# Fitting an antibody to a DUF4174 protein

This site poses a problem of mixed chemistry: its helices carry arginine and lysine beside nonpolar side chains, with acidic residues nearby. An antibody Fv must accommodate both charge and grease.

The target is a DUF4174 domain-containing protein from Roseimaritima, possibly just one domain: MSDPNAFQPVLVIVDGAPALWRLSEPVEGSQSDGGALALAVFSDAERANQYGQSELGAGRFRIETPDPQVTVRVLAACVQQGVAVAVLNPTGTTAGRAFDLKAILRRVREQLRAGEPLQF

The starting Fv is: VH: QVQLVQSGAEVKKPGASVKVSCKASGYTPTAKGDHWVRQAPGQGLEWMGTISQKKDHRNYAQKFQGRVSMTRDTSTSTVYMELSSLRYEDTAVYYCARVYYESIDTSDFDKEEEEEYWGQGTLVTVSS VL: QSVLTQPASVSGSPGQSITISCTGTSSEDWLLSVISWYQQHPGKAPKLMIYEDNSRPSGVSSRFSGSKSGNTASLTISGLQAEDEADYYCFSQSFTEGDVFGGGTKLTVL

Predicted structure:
């Protein structure tokens, strides 16, 4: 029934917004949050839940798998807020592959204009 | 380097058609597609449509629906724009533009950067 | 039908910063639109200065920056120079609708 390549990453939602993950270490002595932030995306709910429990704490998050159209809007909103990258399956200090969000949205725009299904 | 060369200026009568060619060299695998844009004398830019590289999908401005046709000849690396039922107000310079993305390595991830190349323009004059 | 509104002209002195606005209608979904900015000198083809709201192509000076908020996009040119005198156009591409240019803004330096 579900398409295994469907455009539906699993997200961790904190206070109504997708969780962000720190790409780089803060600079010593800096008063800012330092380091660039990335959108955290997950391949499955188990990894998303493990991240939420470990990094945020019980009751501080929920897990969502928005349909493709909602996913597009989430990514676009992230880009508009200055988030340039998504990272796959982050854990504490490590993460899987990183993706350029603007590049993803370019491909999505091409798919939508061609009347094609949204897929990775 | 991508270079776009357009066909030469044309003079047409009202009611005729014109077909402007745009030949690209150095076509890249990341090319997104070609835009056609016109500019009447003393006026602003007007988007006419796009023919995408992927599956030759075409997207035309509503104003030109039914009068414009964009095609690609992959054997000659040439894109064409044809405008039919010409009127005096179609007198303009017609431009083609090619959009592509170039990968750039960063310390964190590969990034894509847009590059755009424009043809020199083709003056089409509609006159009796 | 999308309409992009730009001021007809703006002016500034060398060394100043100026901003050119580009406003869509309030009914447009600008979250799913991307804005580009083009510079055009007389008799020349347009040149892409900003794409996807705030990105610069290779070879474009960092004096040019773009932003988008709500239904308004802005092109800011800092350290104004004589060669910046040109026409500037915003260009909107939506995810589901046709593309459109703004009416253009003539920038005069001095």
């Amino acid at each position: 029934m579900s398409d295994p390549n469907a455009f539906q990453p699993v997200l961790v939602i904190v206070d109504g917004a997708p969780a962000l993950w720190r790409l780089s270490e803060p600079v010593e002595g800096s008063q800012s949050d330092g380091g660039a932030l990335a959108l955290a995306v997950f391949s499955d709910a188990e990894r998303a839940n493990q991240y939420g429990q470990s990094e945020l704490g019980a009751g501080r998050f929920r897990i969502e798998t928005p349909d493709p159209q909602v996913t597009v809007r989430v990514l676009a909103a992230c880009v508009q807020q200055g988030v340039a990258v998504a990272v796959l399956n982050p854990t504490g200090t490590t993460a899987g592959r990183a993706f350029d969000l603007k590049a993803i949205l370019r491909r999505v725009r091409e798919q939508l204009r061609a009347g094609e299904p949204l897929q990775f | 380097q991508v270079q776009l060369v357009q066909s030469g200026a044309e003079v047409k009568k009202p009611g005729a058609s014109v077909k402007v060619s745009c030949k690209a060299s150095g076509y890249t695998p990341t090319a997104k597609g070609d835009h056609w844009v016109r500019q009447a004398p003393g006026q602003g830019l007007e988007w006419m449509g796009t023919i995408s590289q992927k599956k030759d999908h075409r997207n035309y401005a509503q104003k030109f629906q039914g009068r414009v046709s964009m095609t690609r000849d992959t054997s000659t690396s040439t894109v064409y724009m044809e405008l039919s039922s010409l009127r005096y107000e179609d007198t303009a310079v017609y431009y083609c533009a090619r959009v592509y993305y170039e990968s750039i390595d960063t310390s964190d991830f590969d990034k894509e950067e847009e590059e755009e190349y424009w043809g020199q323009g083709t003056l089409v004059t509609v006159s009796s | 039908q999308s309409v992009l509104t730009q001021p007809a002209s703006v002016s500034g002195s060398p060394g100043q910063s100026i901003t050119i606005s580009c406003t869509g209608t309030s009914s447009e979904d600008w979250l799913l639109s991307v804005i580009s900015w083009y510079q055009q000198h007389p008799g020349k083809a347009p040149k892409l200065m900003i794409y996807e709201d705030n990105s610069r192509p290779s070879g474009v000076s960092s004096r040019f920056s773009g932003s988008k908020s709500g239904n308004t996009a802005s092109l800011t040119i800092s350290g104004l120079q004589a060669e910046d005198e040109a026409d500037y156009y915003c260009f909107s591409q939506s995810f589901t609708e046709g593309d459109v240019f703004g009416g253009g803004t003539k920038l005069t330096v001095l």

Every structure and effect here comes from a computed prediction of the interface, not a measurement. Numbering runs sequentially along each chain. Binder residues are marked heavy or light; unmarked residues are the target's. The reference is the best design so far, initially the starting Fv.

## Step 1. Heavy D110E, light L32Y/F95E

Heavy Asp110 grazes Asp100, light Leu32 lies against Arg73, and light Phe95 covers Val72, Leu105, Val108, Arg109 and Leu112. Do these changes improve binding?

No, predicted binding worsens. Heavy Glu110 pairs with Arg107, light Tyr32 meets Leu112, and light Glu95 pairs with Arg113, but light Leu31 loses its packing. The salt bridges apparently cannot replace the nonpolar contacts.

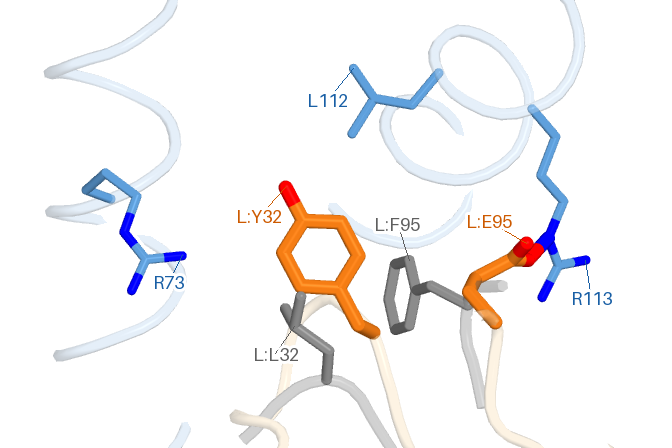
Light F95E/L32Y near Arg73, Leu112 and Arg113, with old side chains gray (overlaid on the new pose), new ones orange and target residues blue. In every panel, a dashed line is a polar contact in that particular model; the text goes by what most predictions agree on, which may be fewer bonds.

## Step 2. Heavy K54R, light L31W

Heavy Lys54 pairs with Glu116; light Leu31 rests on Arg73, Ala76 and Ala77. How would this variant's affinity compare?

Predicted affinity is far lower. The pose changes: light Trp31 meets Ala76, Leu105 and Arg109, while heavy Arg54 merely leans on Glu116. Tryptophan may be too bulky for leucine's seat.

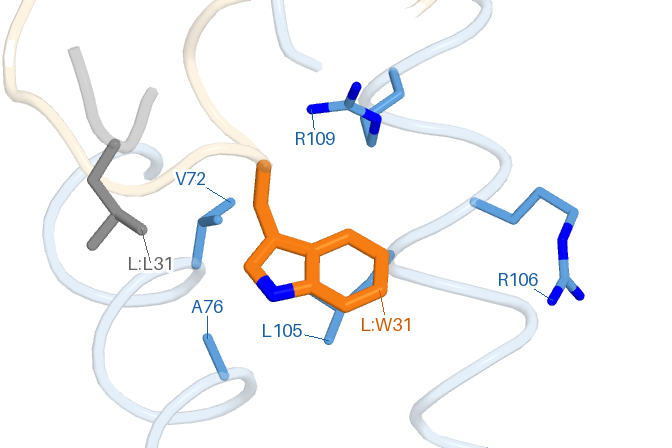
Light L31W overlaid near Ala76, Leu105 and Arg109.

## Step 3. Light S55D/Q93E

Light Ser55 hydrogen-bonds to Lys102, and light Gln93 brushes Arg113. Do we lose affinity?

No, we gain predicted affinity, and this becomes the reference. Light Asp55 forms a salt bridge with Lys102, while light Glu93 makes no steady contact. Charge pairing at the lysine is the likelier cause.

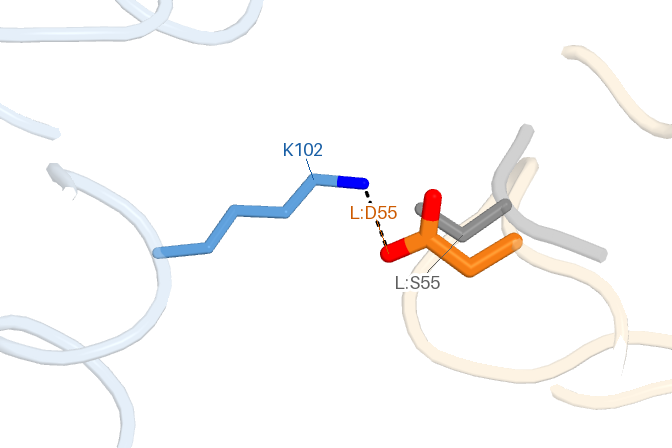
Light S55D beside Lys102.

## Step 4. Light S94Q/F95L

Light Ser94 makes a backbone hydrogen bond with Arg113; light Phe95 covers the patch around Val108. Is the variant a worse binder?

No, it is predicted to bind about the same, so the reference stays. Light Gln94 retains the bond, and light Leu95 keeps Arg109 and Leu112. A smaller hydrophobe seems sufficient.

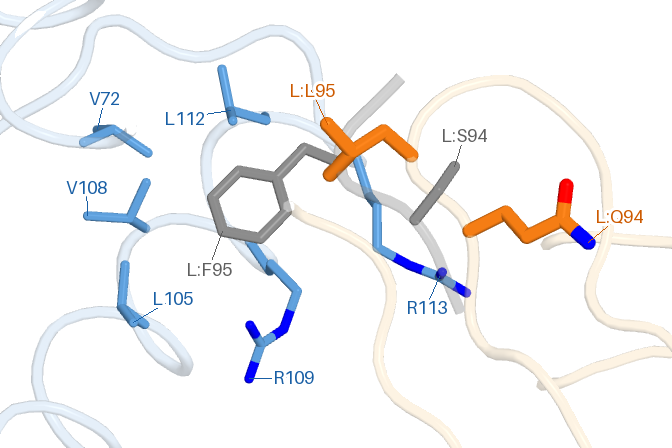
Light F95L/S94Q near Val108, Arg109, Leu112 and Arg113.

## Step 5. Heavy Y101D/S107W/F109L

Heavy Tyr101 lies against Arg106, heavy Ser107 has no steady partner, and heavy Phe109 spans a surface including Val27, Val85 and Asp100. Does the binder stick better?

No, modelled binding worsens. Heavy Asp101 approaches the like-charged Glu110, heavy Trp107 grazes Arg97, and heavy Leu109 moves to Phe99. Repulsion and lost aromatic packing could both contribute.

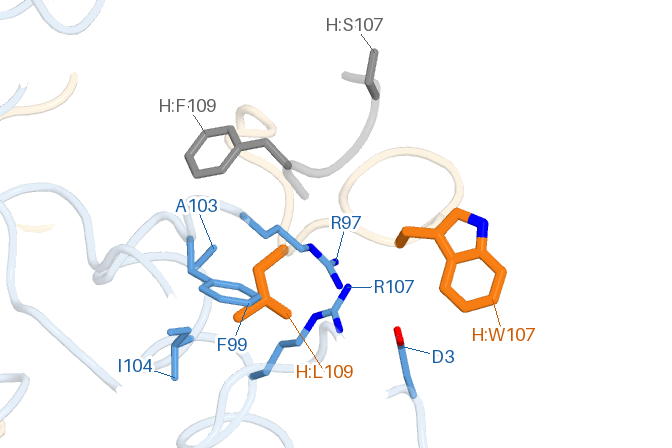
Heavy F109L/S107W overlaid near Arg97 and Phe99.

## Step 6. Heavy K54R/D108W, light S94F

Heavy Lys54 pairs with Glu116, heavy Asp108 skims Arg97 and Ala98, and light Ser94 bonds to Arg113. Where does affinity land?

Predicted affinity is comparable. Heavy Arg54 keeps the bridge, pointing suspicion at light L31W in step 2. Heavy Trp108 only brushes Ala98. Light Phe94 gains packing on Arg109, Leu112 and Arg113 as light Phe95 loses some, perhaps an even trade.

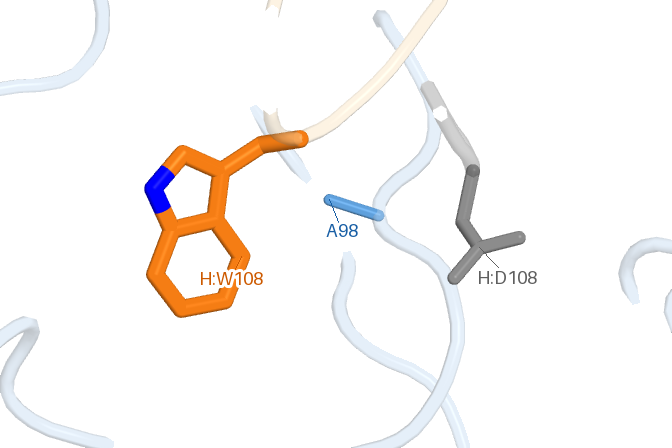
Heavy D108W overlaid beside Ala98.

## Step 7. Heavy K54R/Y101N/K111S

Heavy Lys54 engages Glu116, heavy Tyr101 meets Arg106, and heavy Lys111 grazes Gly29 and Asp100. Does this cost affinity?

No, predicted affinity is kept. Heavy Arg54 spreads onto Glu110, Gln111 and Ala114, heavy Asn101 hydrogen-bonds to Glu110, and heavy Ser111 to Asp100. A neutral amide may suit Glu110 better than step 5's aspartate.

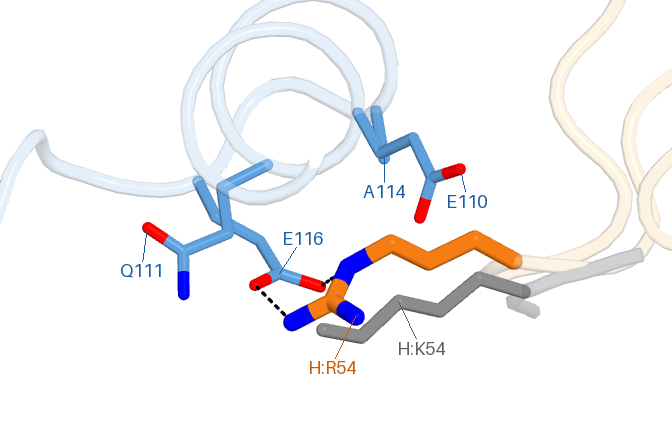
Heavy K54R among Glu110, Gln111, Ala114 and Glu116.

## Step 8. Heavy T106Y, light N54Y/S94I

Heavy Thr106 touches Glu28, while light Asn54 and light Ser94 hydrogen-bond with Lys102 and Arg113, respectively. Is binding worse afterward?

Yes, the prediction is worse. Heavy Tyr106 adds Gly29, but light Tyr54 only leans on Lys102, light Ile94 hardly reaches Arg113, and light Phe95 leaves Val72 and Val108. Lost hydrogen bonds and packing plausibly outweigh the additions.

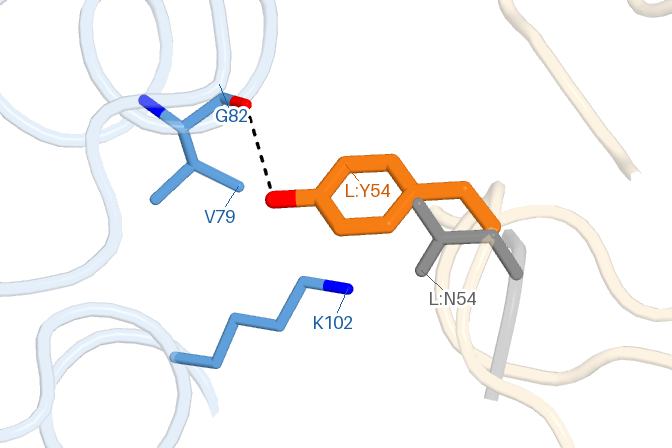
Light N54Y near Val79, Gly82 and Lys102.

## Step 9. Heavy Y101F/D110G, light E52D

Heavy Tyr101 rests on Arg106, heavy Asp110 skims Arg97, Asp100 and Ala103, and light Glu52 holds Lys102 and Arg106. Do these changes help?

No, predicted binding stays roughly level. Heavy Phe101 and light Asp52 preserve their contacts, and heavy Gly110 remains peripheral. The ring and the charge seem to matter more than hydroxyl or length.

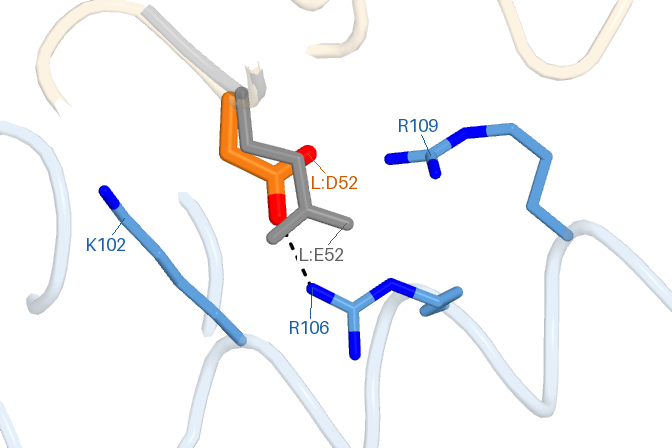
Light E52D near Lys102, Arg106 and Arg109.

## Step 10. Light L32I/D99S

Light Leu32 lies against Arg73; light Asp99 pairs with Arg113. How would affinity compare with the reference?

It is predicted to be far lower. No reliable pose emerges, so new contacts cannot be read. Losing the salt bridge is a plausible cause, although isoleucine's branching could also interfere.

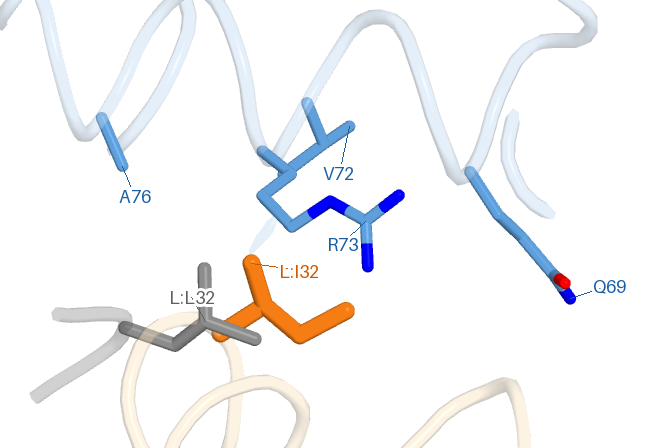
Light L32I near Val72, Arg73 and Ala76.

## Step 11. Heavy K55N, light E28D/N54D

Heavy Lys55 grazes Glu116, light Glu28 lacks a steady partner, and light Asn54 hydrogen-bonds to Lys102. Does affinity fall?

No, predicted affinity rises, making this the reference. Heavy Asn55 bonds to Ala114's backbone, light Asp54 forms a salt bridge with Lys102, and light Asp28 stays unengaged. Either new interaction could explain the gain.

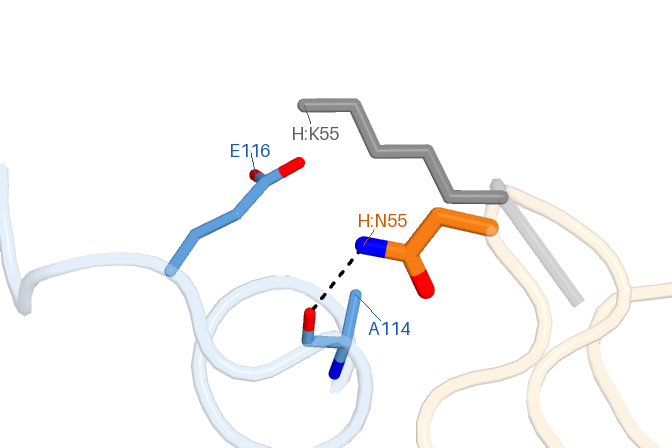
Heavy K55N beside Ala114 and Glu116.

## Step 12. Heavy Y100D/D110E, light L32G

Heavy Tyr100 has no steady contact, heavy Asp110 now pairs with Arg97, and light Leu32 covers Val72 and Arg73. Is this a poorer binder?

Yes, predicted binding is much worse. Heavy Asp100 remains unengaged and heavy Glu110 adds Arg107, but light Gly32 only brushes Arg109, and light Leu31 leaves Arg73 and Ala76. Removing the leucine may unseat that loop.

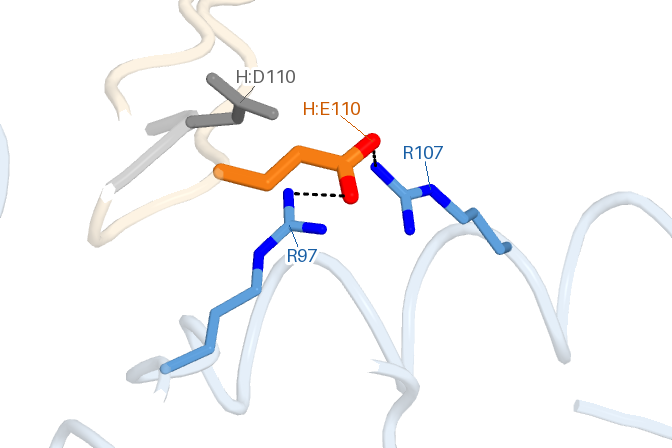
Heavy D110E near Arg97 and Arg107.

## Step 13. Heavy K32G/H57K, light E93Q

Heavy Lys32 pairs with Glu110, heavy His57 touches Ala114 and Gly115, and light Glu93 now pairs with Arg113. Does the binder hold more tightly?

No, modelled binding is about unchanged. Heavy Gly32 and light Gln93 give up the bridges, while heavy Lys57 keeps Ala114. Those bridges appear dispensable, though heavy Glu112 gains one with Arg107 that may compensate.

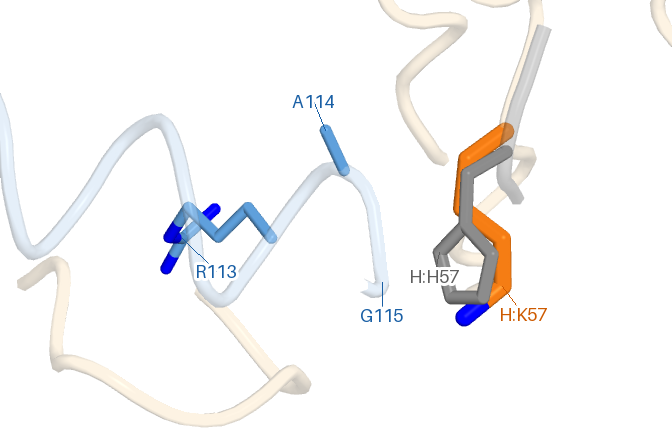
Heavy H57K near Arg113, Ala114 and Gly115.

## Step 14. Heavy D110E, light W30G

Heavy Asp110 pairs with Arg97; light Trp30 has no steady target contact. What happens to affinity?

Predicted affinity is lower. Heavy Glu110 keeps Arg97 and light Gly30 remains unengaged, but heavy Phe109 loses Val85, heavy Lys111 loses Asp100, and light Leu31 loses Arg73. Either change might disturb its loop; the contacts cannot say which.

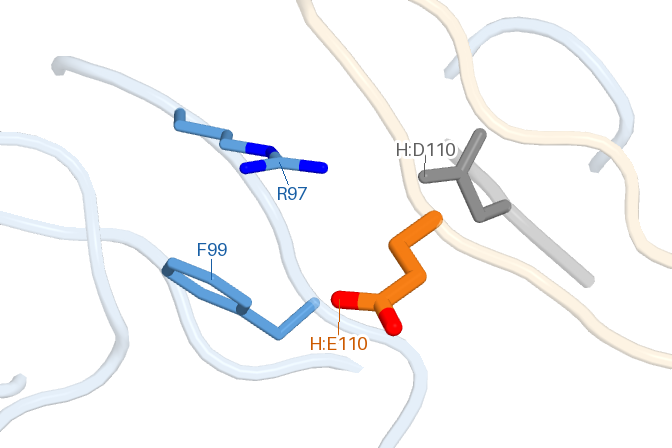
Heavy D110E near Arg97 and Phe99.

## Step 15. Heavy F109L, light D99N

Heavy Phe109 rests on Val27, Val85 and Asp100, and light Asp99 pairs with Arg113. Do we give up affinity?

Yes, predicted affinity falls sharply, with no dependable pose. Replacing these residues also accompanies losses in steps 5 and 10, suggesting that the ring and the charge matter, although neither is tested alone.

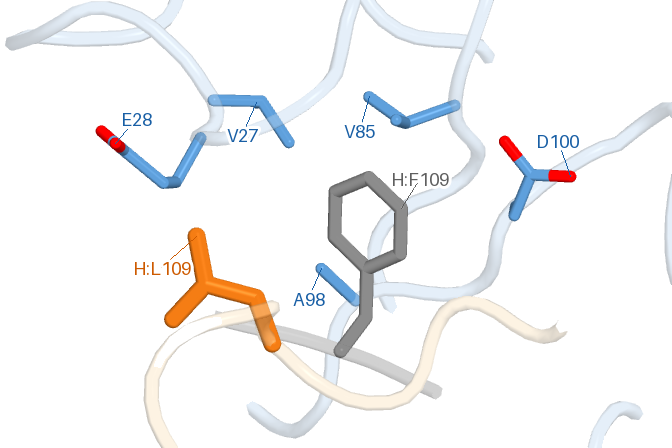
Heavy F109L, overlaid on the reference pose, near Val27, Val85 and Asp100.

## Step 16. Heavy N55W, light E52W/F95K

Heavy Asn55 bonds to Ala114, light Glu52 pairs with Arg106 and Arg109, and light Phe95 covers the nonpolar patch. Is the result worse than the reference?

Yes, far worse by prediction, and the pose shifts. Heavy Trp55 spreads over Glu110 and Glu116, light Trp52 packs without salt bridges, and light Lys95 bonds to Leu112's backbone. The added bulk probably cannot repay lost charge pairing and nonpolar coverage.

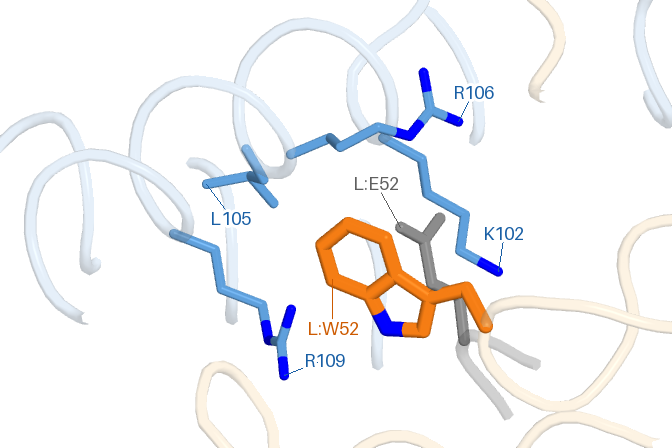
Light E52W among Lys102, Leu105, Arg106 and Arg109.

## What the target wants

The best design, from step 11, carries heavy K55N and light E28D/N54D/S55D/Q93E. It is predicted to bind better than the start, with a confidently modelled interface: VH: QVQLVQSGAEVKKPGASVKVSCKASGYTPTAKGDHWVRQAPGQGLEWMGTISQKNDHRNYAQKFQGRVSMTRDTSTSTVYMELSSLRYEDTAVYYCARVYYESIDTSDFDKEEEEEYWGQGTLVTVSS VL: QSVLTQPASVSGSPGQSITISCTGTSSDDWLLSVISWYQQHPGKAPKLMIYEDDDRPSGVSSRFSGSKSGNTASLTISGLQAEDEADYYCFSESFTEGDVFGGGTKLTVL

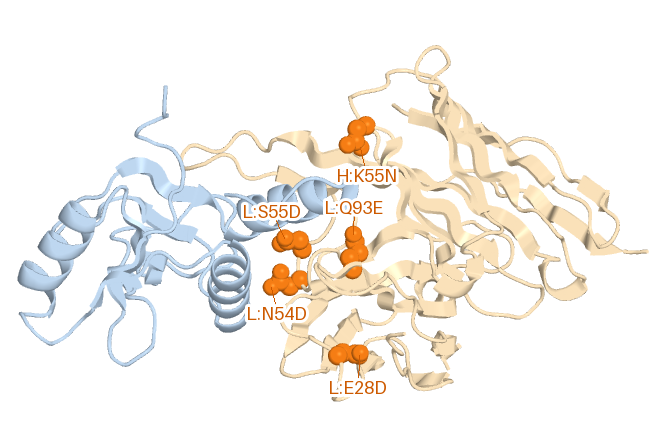
The final complex, with the target pale blue, the binder pale orange and changed side chains as orange spheres.

The predictions favor acids facing the basic helix: light Asp54 and Asp55 at Lys102, glutamate or aspartate at light 52 for Arg106, and light Asp99 at Arg113. They also favor nonpolar packing from light Leu31 and Leu32 around Arg73, phenylalanine or leucine at light 95 near Leu112, and heavy Phe109 against Val27 and Val85. Heavy 54 suits lysine or arginine facing Glu116, and heavy Asn55 suits Ala114's backbone.

Since every change comes in combination, individual blame remains an inference. Still, the predictions argue against charge at light 95, an acid at heavy 101, tryptophan at light 31, stripping or reshaping light Leu32, and neutralizing light Asp99. Glutamate at heavy 110 appears only in poorer designs despite its salt bridges, so new contacts are best weighed against those they displace.